# Mutating a minibinder against a bacterial anti-sigma factor antagonist

The target, a bacterial anti-sigma factor antagonist: MEITQKEEKGIVCITIKGRLDGESSPAAGKVTRSILEAEKRLLLFDLSELEYLSSAGLRVILEAAKEVKLNEGKLVLCGLNKFVKEIFVTSGFDAVIPIADTIETGMALF

The starting binder: MNRREEIERLRAFMRLLIDLIRWLAESLGGDDDDDGYEVEKLIEEYEEIIEERDPDEDDYFSALIRLLRAFRRAQRRLLIEFLNQ

In silico complex, binder last:
């Protein structure tokens, strides 16, 4: 699993590549916390290169959304492939965390 | 595409939902309220169906769909509560 980040137009864009599971999930949580500690409040998770998502990965994304909300920020997800999107829809995530198809449409939600 | 693949996908999604619901219930302070008891009952009912039922039984698929709908209702409520605490 690889996590990269860049900032565009005041939004921190985090790309997660590969597997988000019980082994890799702590790294995603740490990145989120570091961004909030740097007082950044607008986060976009780009999941377009995510190949696998477990329940532990879902929990990390939810924890990130909660931490961002507690800091009066906003988290948007984008780039879900068909399999990952089925997991999110079945889990009900699409009703509680904003989801967009692309980085561009996700950036427009801020 | 076929019925067996659909059942296998549904089983995998239900396992993820159970793990998520358990984690949400624990994160919200345990299972000593009415919501916690209802979630625990849903989990027990799912485990009886998925682990002890033959997927070829007449009512197997119908039972899974009913449980999925109930799990989604409980899950949505717990997700909202989790994000608002």
């Amino acid at each position: 699993m690889e996590i990269t980040q860049k900032e565009e137009k005041g939004i921190v864009c985090i790309t997660i590549k590969g597997r988000l599971d019980g082994e890799s999930s702590p790294a995603a949580g740490k990145v989120t916390r570091s961004i909030l500690e740097a007082e950044k409040r607008l986060l976009l998770f780009d999941l377009s290169e995510l190949e696998y998502l477990s329940s532990a990965g879902l929990r990390v994304i939810l924890e990130a959304a909660k931490e961002v909300k507690l800091n009066e920020g906003k988290l948007v997800l984008c780039g879900l492939n068909k399999f990952v999107k089925e997991i999110f829809v079945t889990s009900g995530f699409d009703a509680v965390i904003p989801i967009a198809d692309t980085i561009e449409t996700g950036m427009a939600l801020f | 595409m076929n019925r067996r693949e659909e059942i296998e996908r549904l089983r995998a999604f239900m396992r993820l939902l159970i793990d998520l619901i358990r984690w949400l219930a624990e994160s919200l302070g345990g299972d000593d309220d009415d919501d916690g008891y209802e979630v625990e009952k849903l989990i027990e009912e799912y485990e009886e169906i998925i682990e002890e039922r033959d997927p070829d039984e007449d009512d197997y698929f119908s039972a899974l769909i009913r449980l999925l709908r109930a799990f989604r209702r409980a899950q949505r409520r717990l997700l909202i509560e989790f994000l608002n605490q």

All structures and effects on binding described here were computed rather than measured, and may not hold in an experiment.

1. D19S and R72N together caused a large predicted loss. On the binder's third helix, R72 had formed a salt bridge with target D94 and a hydrogen bond to the backbone of target V89, while D19 on the first helix only grazed target S55. The variant could not be placed confidently on the target. Asparagine lacks arginine's charge and reach, but the damage could not be assigned to either mutation, and neither was kept.

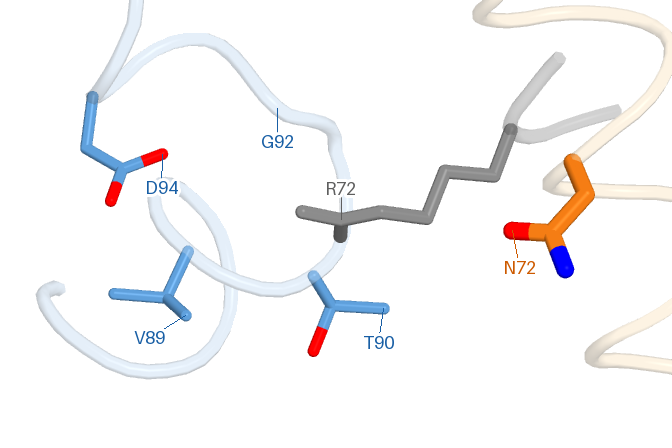
Binder R72N, with the old side chain in gray, the new one in orange and target V89, T90, G92 and D94 in blue. These views use one predicted model apiece and draw its polar contacts as dashes; the text follows the consensus of the predictions, so the two can differ.

2. L83V left predicted binding about level with the starting design and was not adopted. Near the end of helix 3, leucine had rested against target A65, K66 and V96. The shorter valine kept target V96 and met K69 in place of the others, suggesting some latitude in the size of this hydrophobic residue.

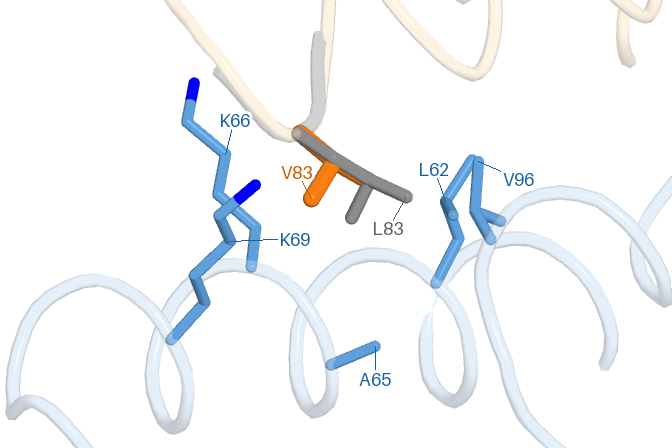
Binder L83V beside target L62, A65, K66, K69 and V96.

3. With L79S came a large predicted loss. This helix 3 leucine had nestled among target L62, G92, F93 and V96, and without it no reliable binding arrangement emerged. A small, polar serine was probably unable to cover that hydrophobic patch.

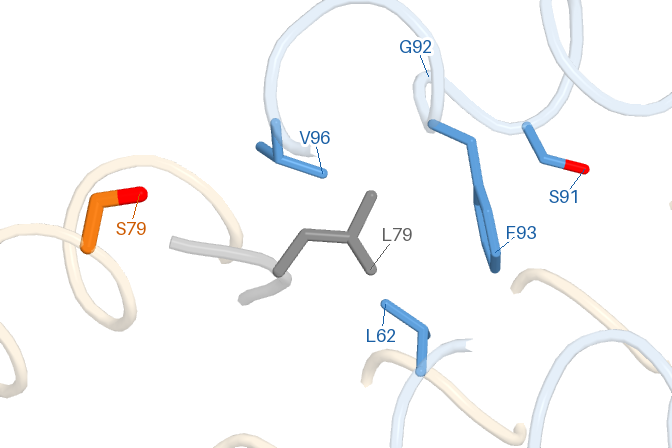
Binder L79S, laid onto the earlier design's pose, with target L62, G92, F93 and V96.

4. L16Y produced a predicted loss. On helix 1, leucine had touched target S55 and I87. Tyrosine kept both and added target S54 and L58, but the salt bridge between binder R9 and target E86 disappeared. Making room for the ring may have disturbed the neighbouring interface, so wider contact at one position need not help the whole.

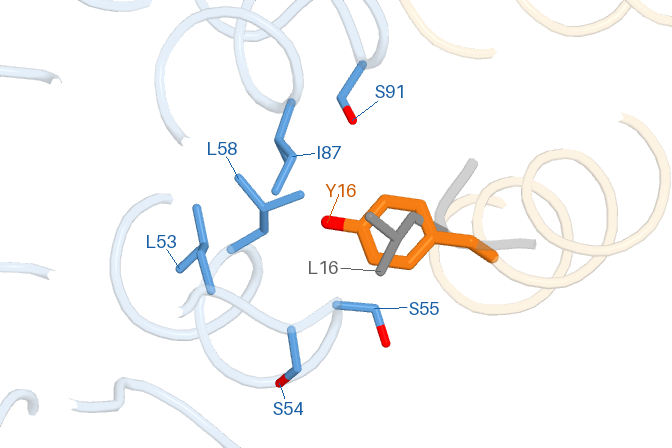
Binder L16Y near target S54, S55, L58 and I87.

5. The Q75A variant showed a predicted loss. Glutamine on helix 3 had lain against target S91 and hydrogen-bonded to its backbone, whereas alanine kept only the packing. The binder shifted, bringing its F13 onto target F83 and its L20 and F71 onto target I87. Meanwhile, binder R9, F13 and L17 parted from target E86, T90 and S91, respectively. The hydrogen bond may have helped position the starting design, which remained the best design so far.

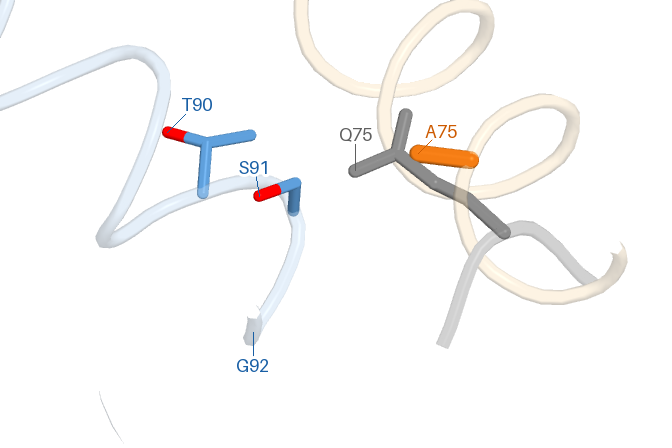
Binder Q75A with target T90, S91 and G92.

6. Combining F13L with R72T gave a predicted gain. On helix 1, leucine preserved phenylalanine's contacts with target E86 and I87 but released T90. On helix 3, threonine exchanged arginine's links to target V89 and D94 for a hydrogen bond to the backbone of target T90. Binder L20 also reached target F93. The smaller side chains may have let the helices settle more snugly, though their contributions could not be separated. Both were carried forward in the best design so far.

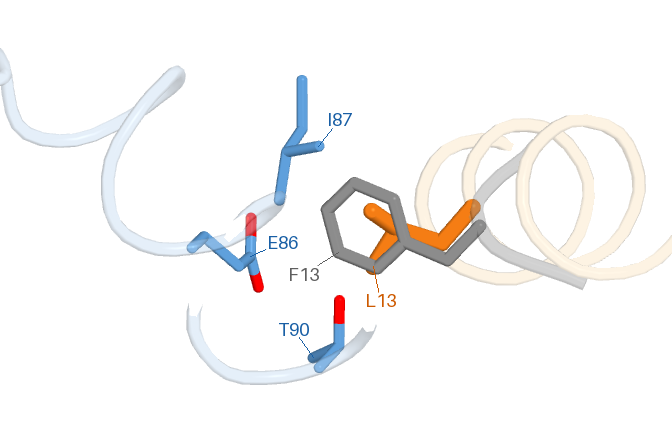
Binder F13L alongside target E86, I87 and T90.

7. L16I with L83Q led to a large predicted loss. In the best design so far, L16 contacted target S55, L58 and I87, and L83 contacted target L62, A65, K66 and V96. The variant yielded no trustworthy model of the complex. Either isoleucine's different branching or glutamine's polar amide on a largely nonpolar surface could have been responsible, as could the combination.

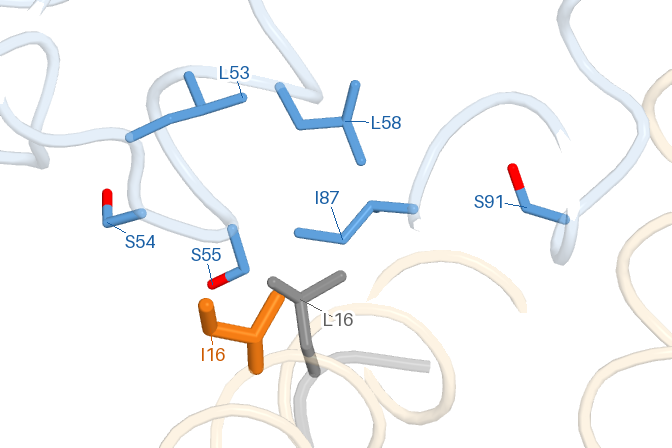
Binder L16I with target S54, S55, L58 and I87.

8. For L16E plus Q85F, the result was a predicted loss. Glutamate lay against target S54 and S55, hydrogen-bonding to both the side chain and backbone of S55, but gave up target L58 and I87. Binder L13 also left target E86 and I87, while the backbone of binder L83 gained a hydrogen bond to target K69. At the binder's tail, residue 85 only brushed target K66 in either form. The new polar bonds plausibly failed to repay the lost hydrophobic packing, although neither mutation was tested alone.

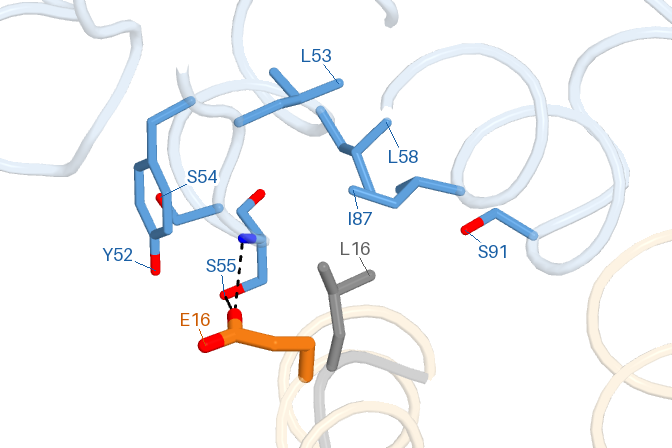
Binder L16E among target S54, S55, L58 and I87.

9. L79E brought a large predicted loss. Leucine's contacts with target L62, G92, F93 and V96 gave way to a complex too uncertain to interpret. Burying a carboxylate without a compensating partner is costly, and, like the serine variant, this one suggested that the patch needed a nonpolar side chain.

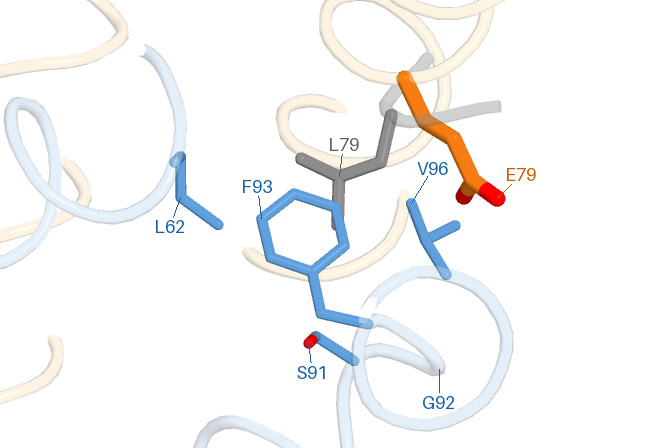
Binder L79E and target L62, G92, F93 and V96.

10. L20M delivered a predicted gain. From helix 1, leucine had reached target L58 and F93. Methionine held on to both and extended to target R59 and L62. Its longer, unbranched side chain probably followed this surface more closely, including the hydrocarbon part of the arginine. M20 joined L13 and T72 in the best design so far.

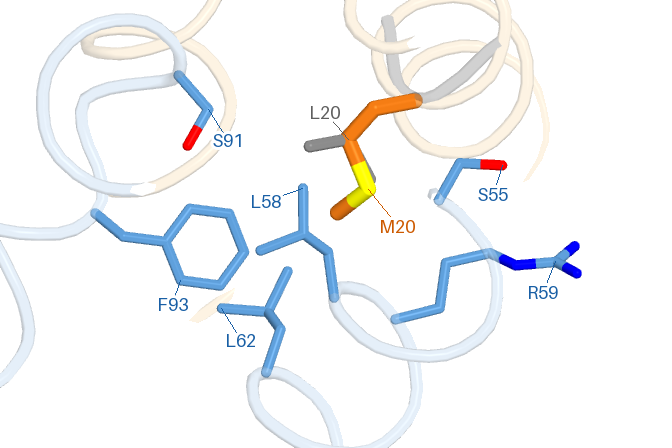
Binder L20M beside target L58, R59, L62 and F93.

11. Q75A, now made in this updated design, resulted in a predicted loss. Alanine could not reproduce the hydrogen bond to the backbone of target S91 and scarcely reached that residue, and binder M20 lost its contact with target R59. Seeing the same penalty in two backgrounds strengthened the inference that glutamine served as a polar anchor.

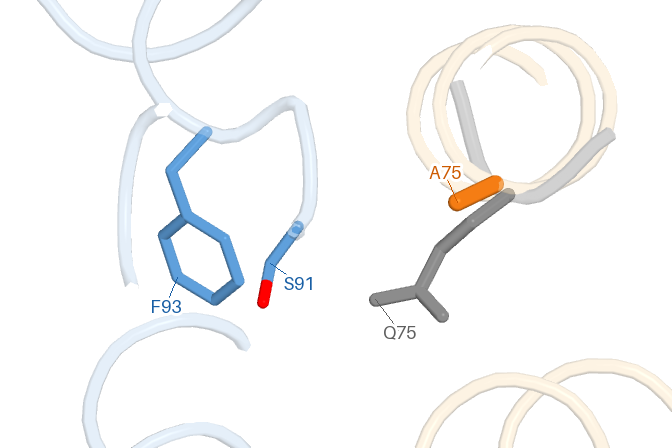
Binder Q75A near target S91 and F93.

12. Pairing M20L with W23F caused a large predicted loss. The return to leucine removed position 20's contacts with target R59 and L62, while phenylalanine, a turn further along helix 1, touched target R59 and E63 as tryptophan had. Binder D19 gained a hydrogen bond to target S55. However, binder L13 and T72 no longer packed against target E86 and T90, respectively, and binder F82 lost its backbone hydrogen bond to target K66. Undoing the methionine likely explained part of the decline, but W23F's share was unresolved.

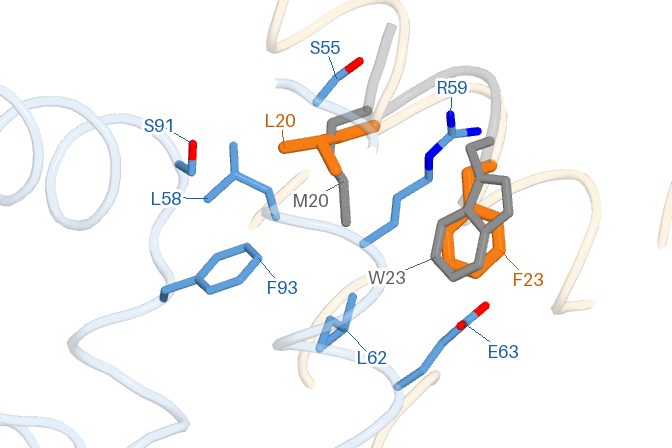
Binder M20L and W23F with target L58, R59, L62, E63 and F93.

13. A12F and F82Y together made little predicted difference and were not retained. On helix 1, alanine had lacked a consistent partner, whereas phenylalanine reached target Y52, F83 and I87. On helix 3, tyrosine preserved F82's packing with target L62 and K66 and its backbone hydrogen bond to K66. The contacts did not explain why the added packing brought no benefit.

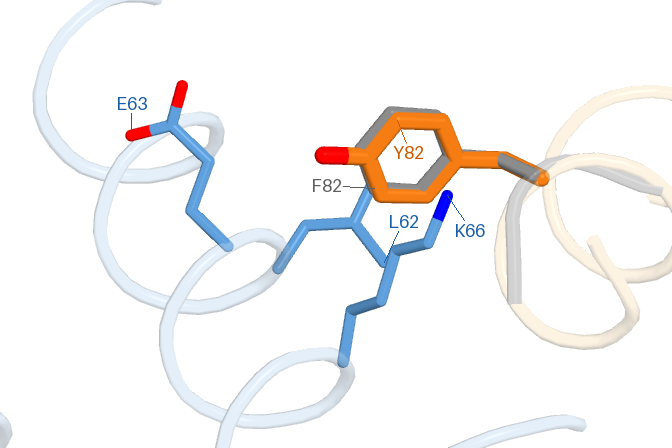
Binder F82Y next to target L62, E63 and K66.

14. The variant carrying L13Y and L79I suffered a large predicted loss. Tyrosine kept target I87, left E86 and formed a hydrogen bond to T90. Isoleucine stayed on target L62, F93 and V96 but missed G92. Elsewhere, binder F82 gained target E63 and binder L16 lost target S54. Renewed bulk at position 13 or branching close to the backbone at 79 might have spoiled the fit, but the pair could not be disentangled.

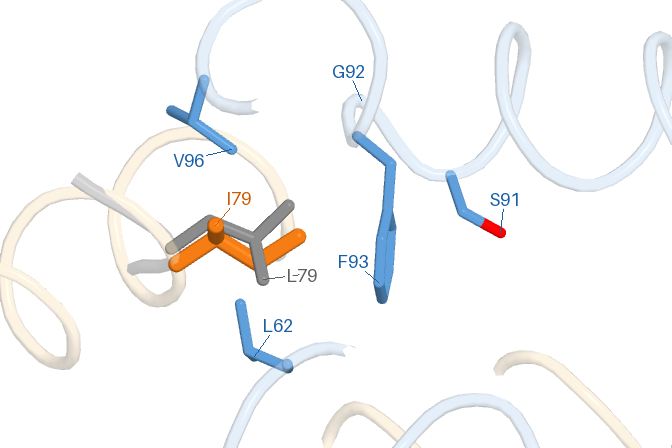
Binder L79I among target L62, G92, F93 and V96.

15. L16I alone left predicted binding essentially unchanged, so leucine stayed. Isoleucine retained target S55 and I87 while dropping S54 and L58, and a similarly sized aliphatic residue apparently sufficed. This pointed toward L83Q as the trouble in variant 7, although that design had lacked M20.

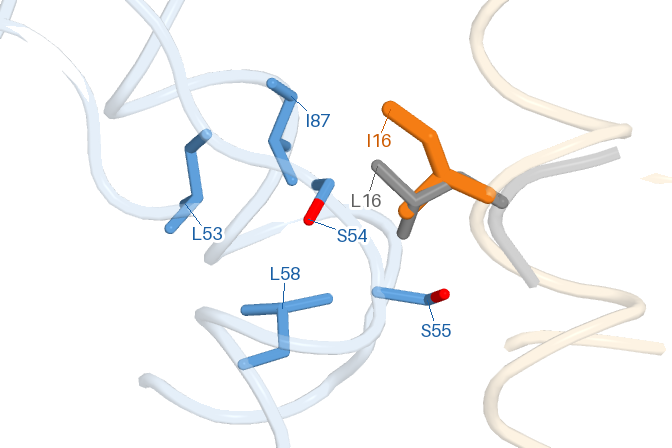
Binder L16I alongside target S54, S55, L58 and I87.

16. F82L incurred a large predicted loss. Near the end of helix 3, phenylalanine had leaned on target L62 and K66, with its backbone hydrogen-bonded to K66. The leucine variant found no dependable placement. Since tyrosine had been tolerated in variant 13, a broad aromatic ring seemed to matter more than hydrophobicity alone.

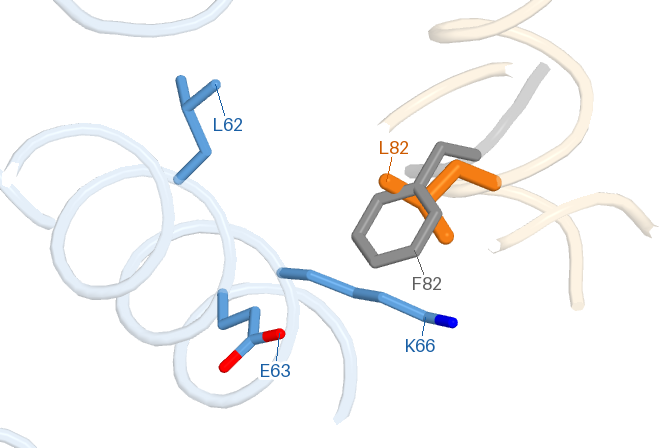
Binder F82L with target L62, E63 and K66.

17. L83V, applied to the best design so far, gave neither a clear predicted gain nor a loss and was set aside. Valine kept target V96 but relinquished L62, A65 and K66. Binder R76 picked up packing with target G92 and a salt bridge to target D94, which may have offset the smaller footprint.

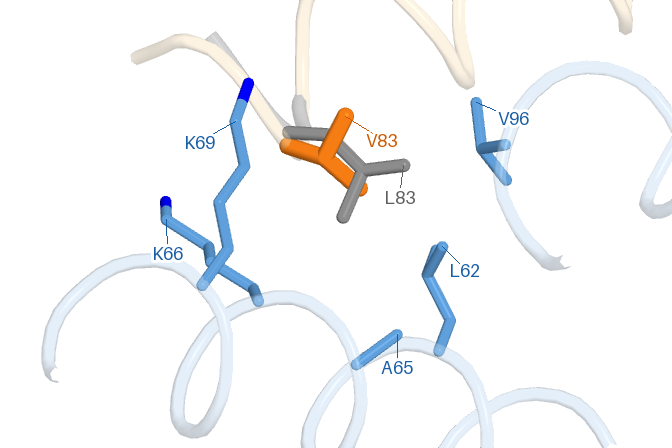
Binder L83V near target L62, A65, K66 and V96.

18. On its own, W23F produced a large predicted loss. Tryptophan had spanned target R59 and E63, whereas phenylalanine left E63 and sat against target S55, L58 and R59. Along the same helix, binder L13 lost target E86 and I87, and binder L16 lost target S54. The larger indole ring probably helped seat helix 1, and W23F may therefore have contributed to the loss in variant 12.

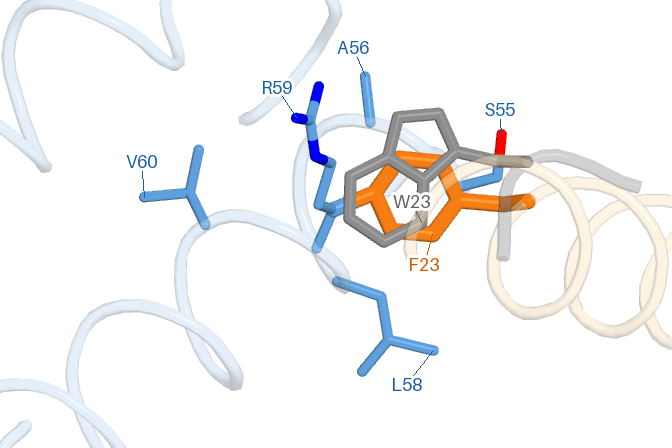
Binder W23F, with the old binder laid onto the new pose, beside target S55, L58 and R59.

The best design overall was variant 10, whose F13L, L20M and R72T mutations amounted to a large predicted gain over the start, with a confidently modelled interface.

Its sequence: MNRREEIERLRALMRLLIDMIRWLAESLGGDDDDDGYEVEKLIEEYEEIIEERDPDEDDYFSALIRLLRAFTRAQRRLLIEFLNQ

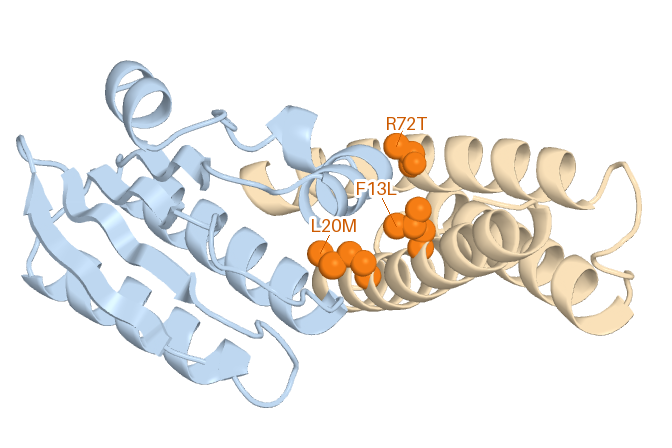
The final complex, with the target in pale blue, the binder in pale orange and the side chains changed by F13L, L20M and R72T as orange spheres.

For this target, the predictions favored well-fitted hydrophobic side chains on binder helices 1 and 3. On helix 1, they preferred leucine or isoleucine at 16 against target S55 and I87, methionine at 20 across target L58, R59, L62 and F93, and tryptophan at 23 over target R59 and E63. On helix 3, they favored leucine at 79 on the patch around target F93, an aromatic ring at 82 against target L62 and K66, and leucine or valine at 83 beside target V96. Binder Q75 and T72 added hydrogen bonds to the target backbone at S91 and T90, respectively, with T72 supported only in combination with binder L13.

The predictions argued against polar or charged residues at binder position 79, alanine at 75, tyrosine at 16 and smaller side chains at 23 or 82. Paired mutations also cast doubt on glutamate at 16 and glutamine at 83. Extra contacts were no guarantee of better predicted binding, especially when they displaced existing ones.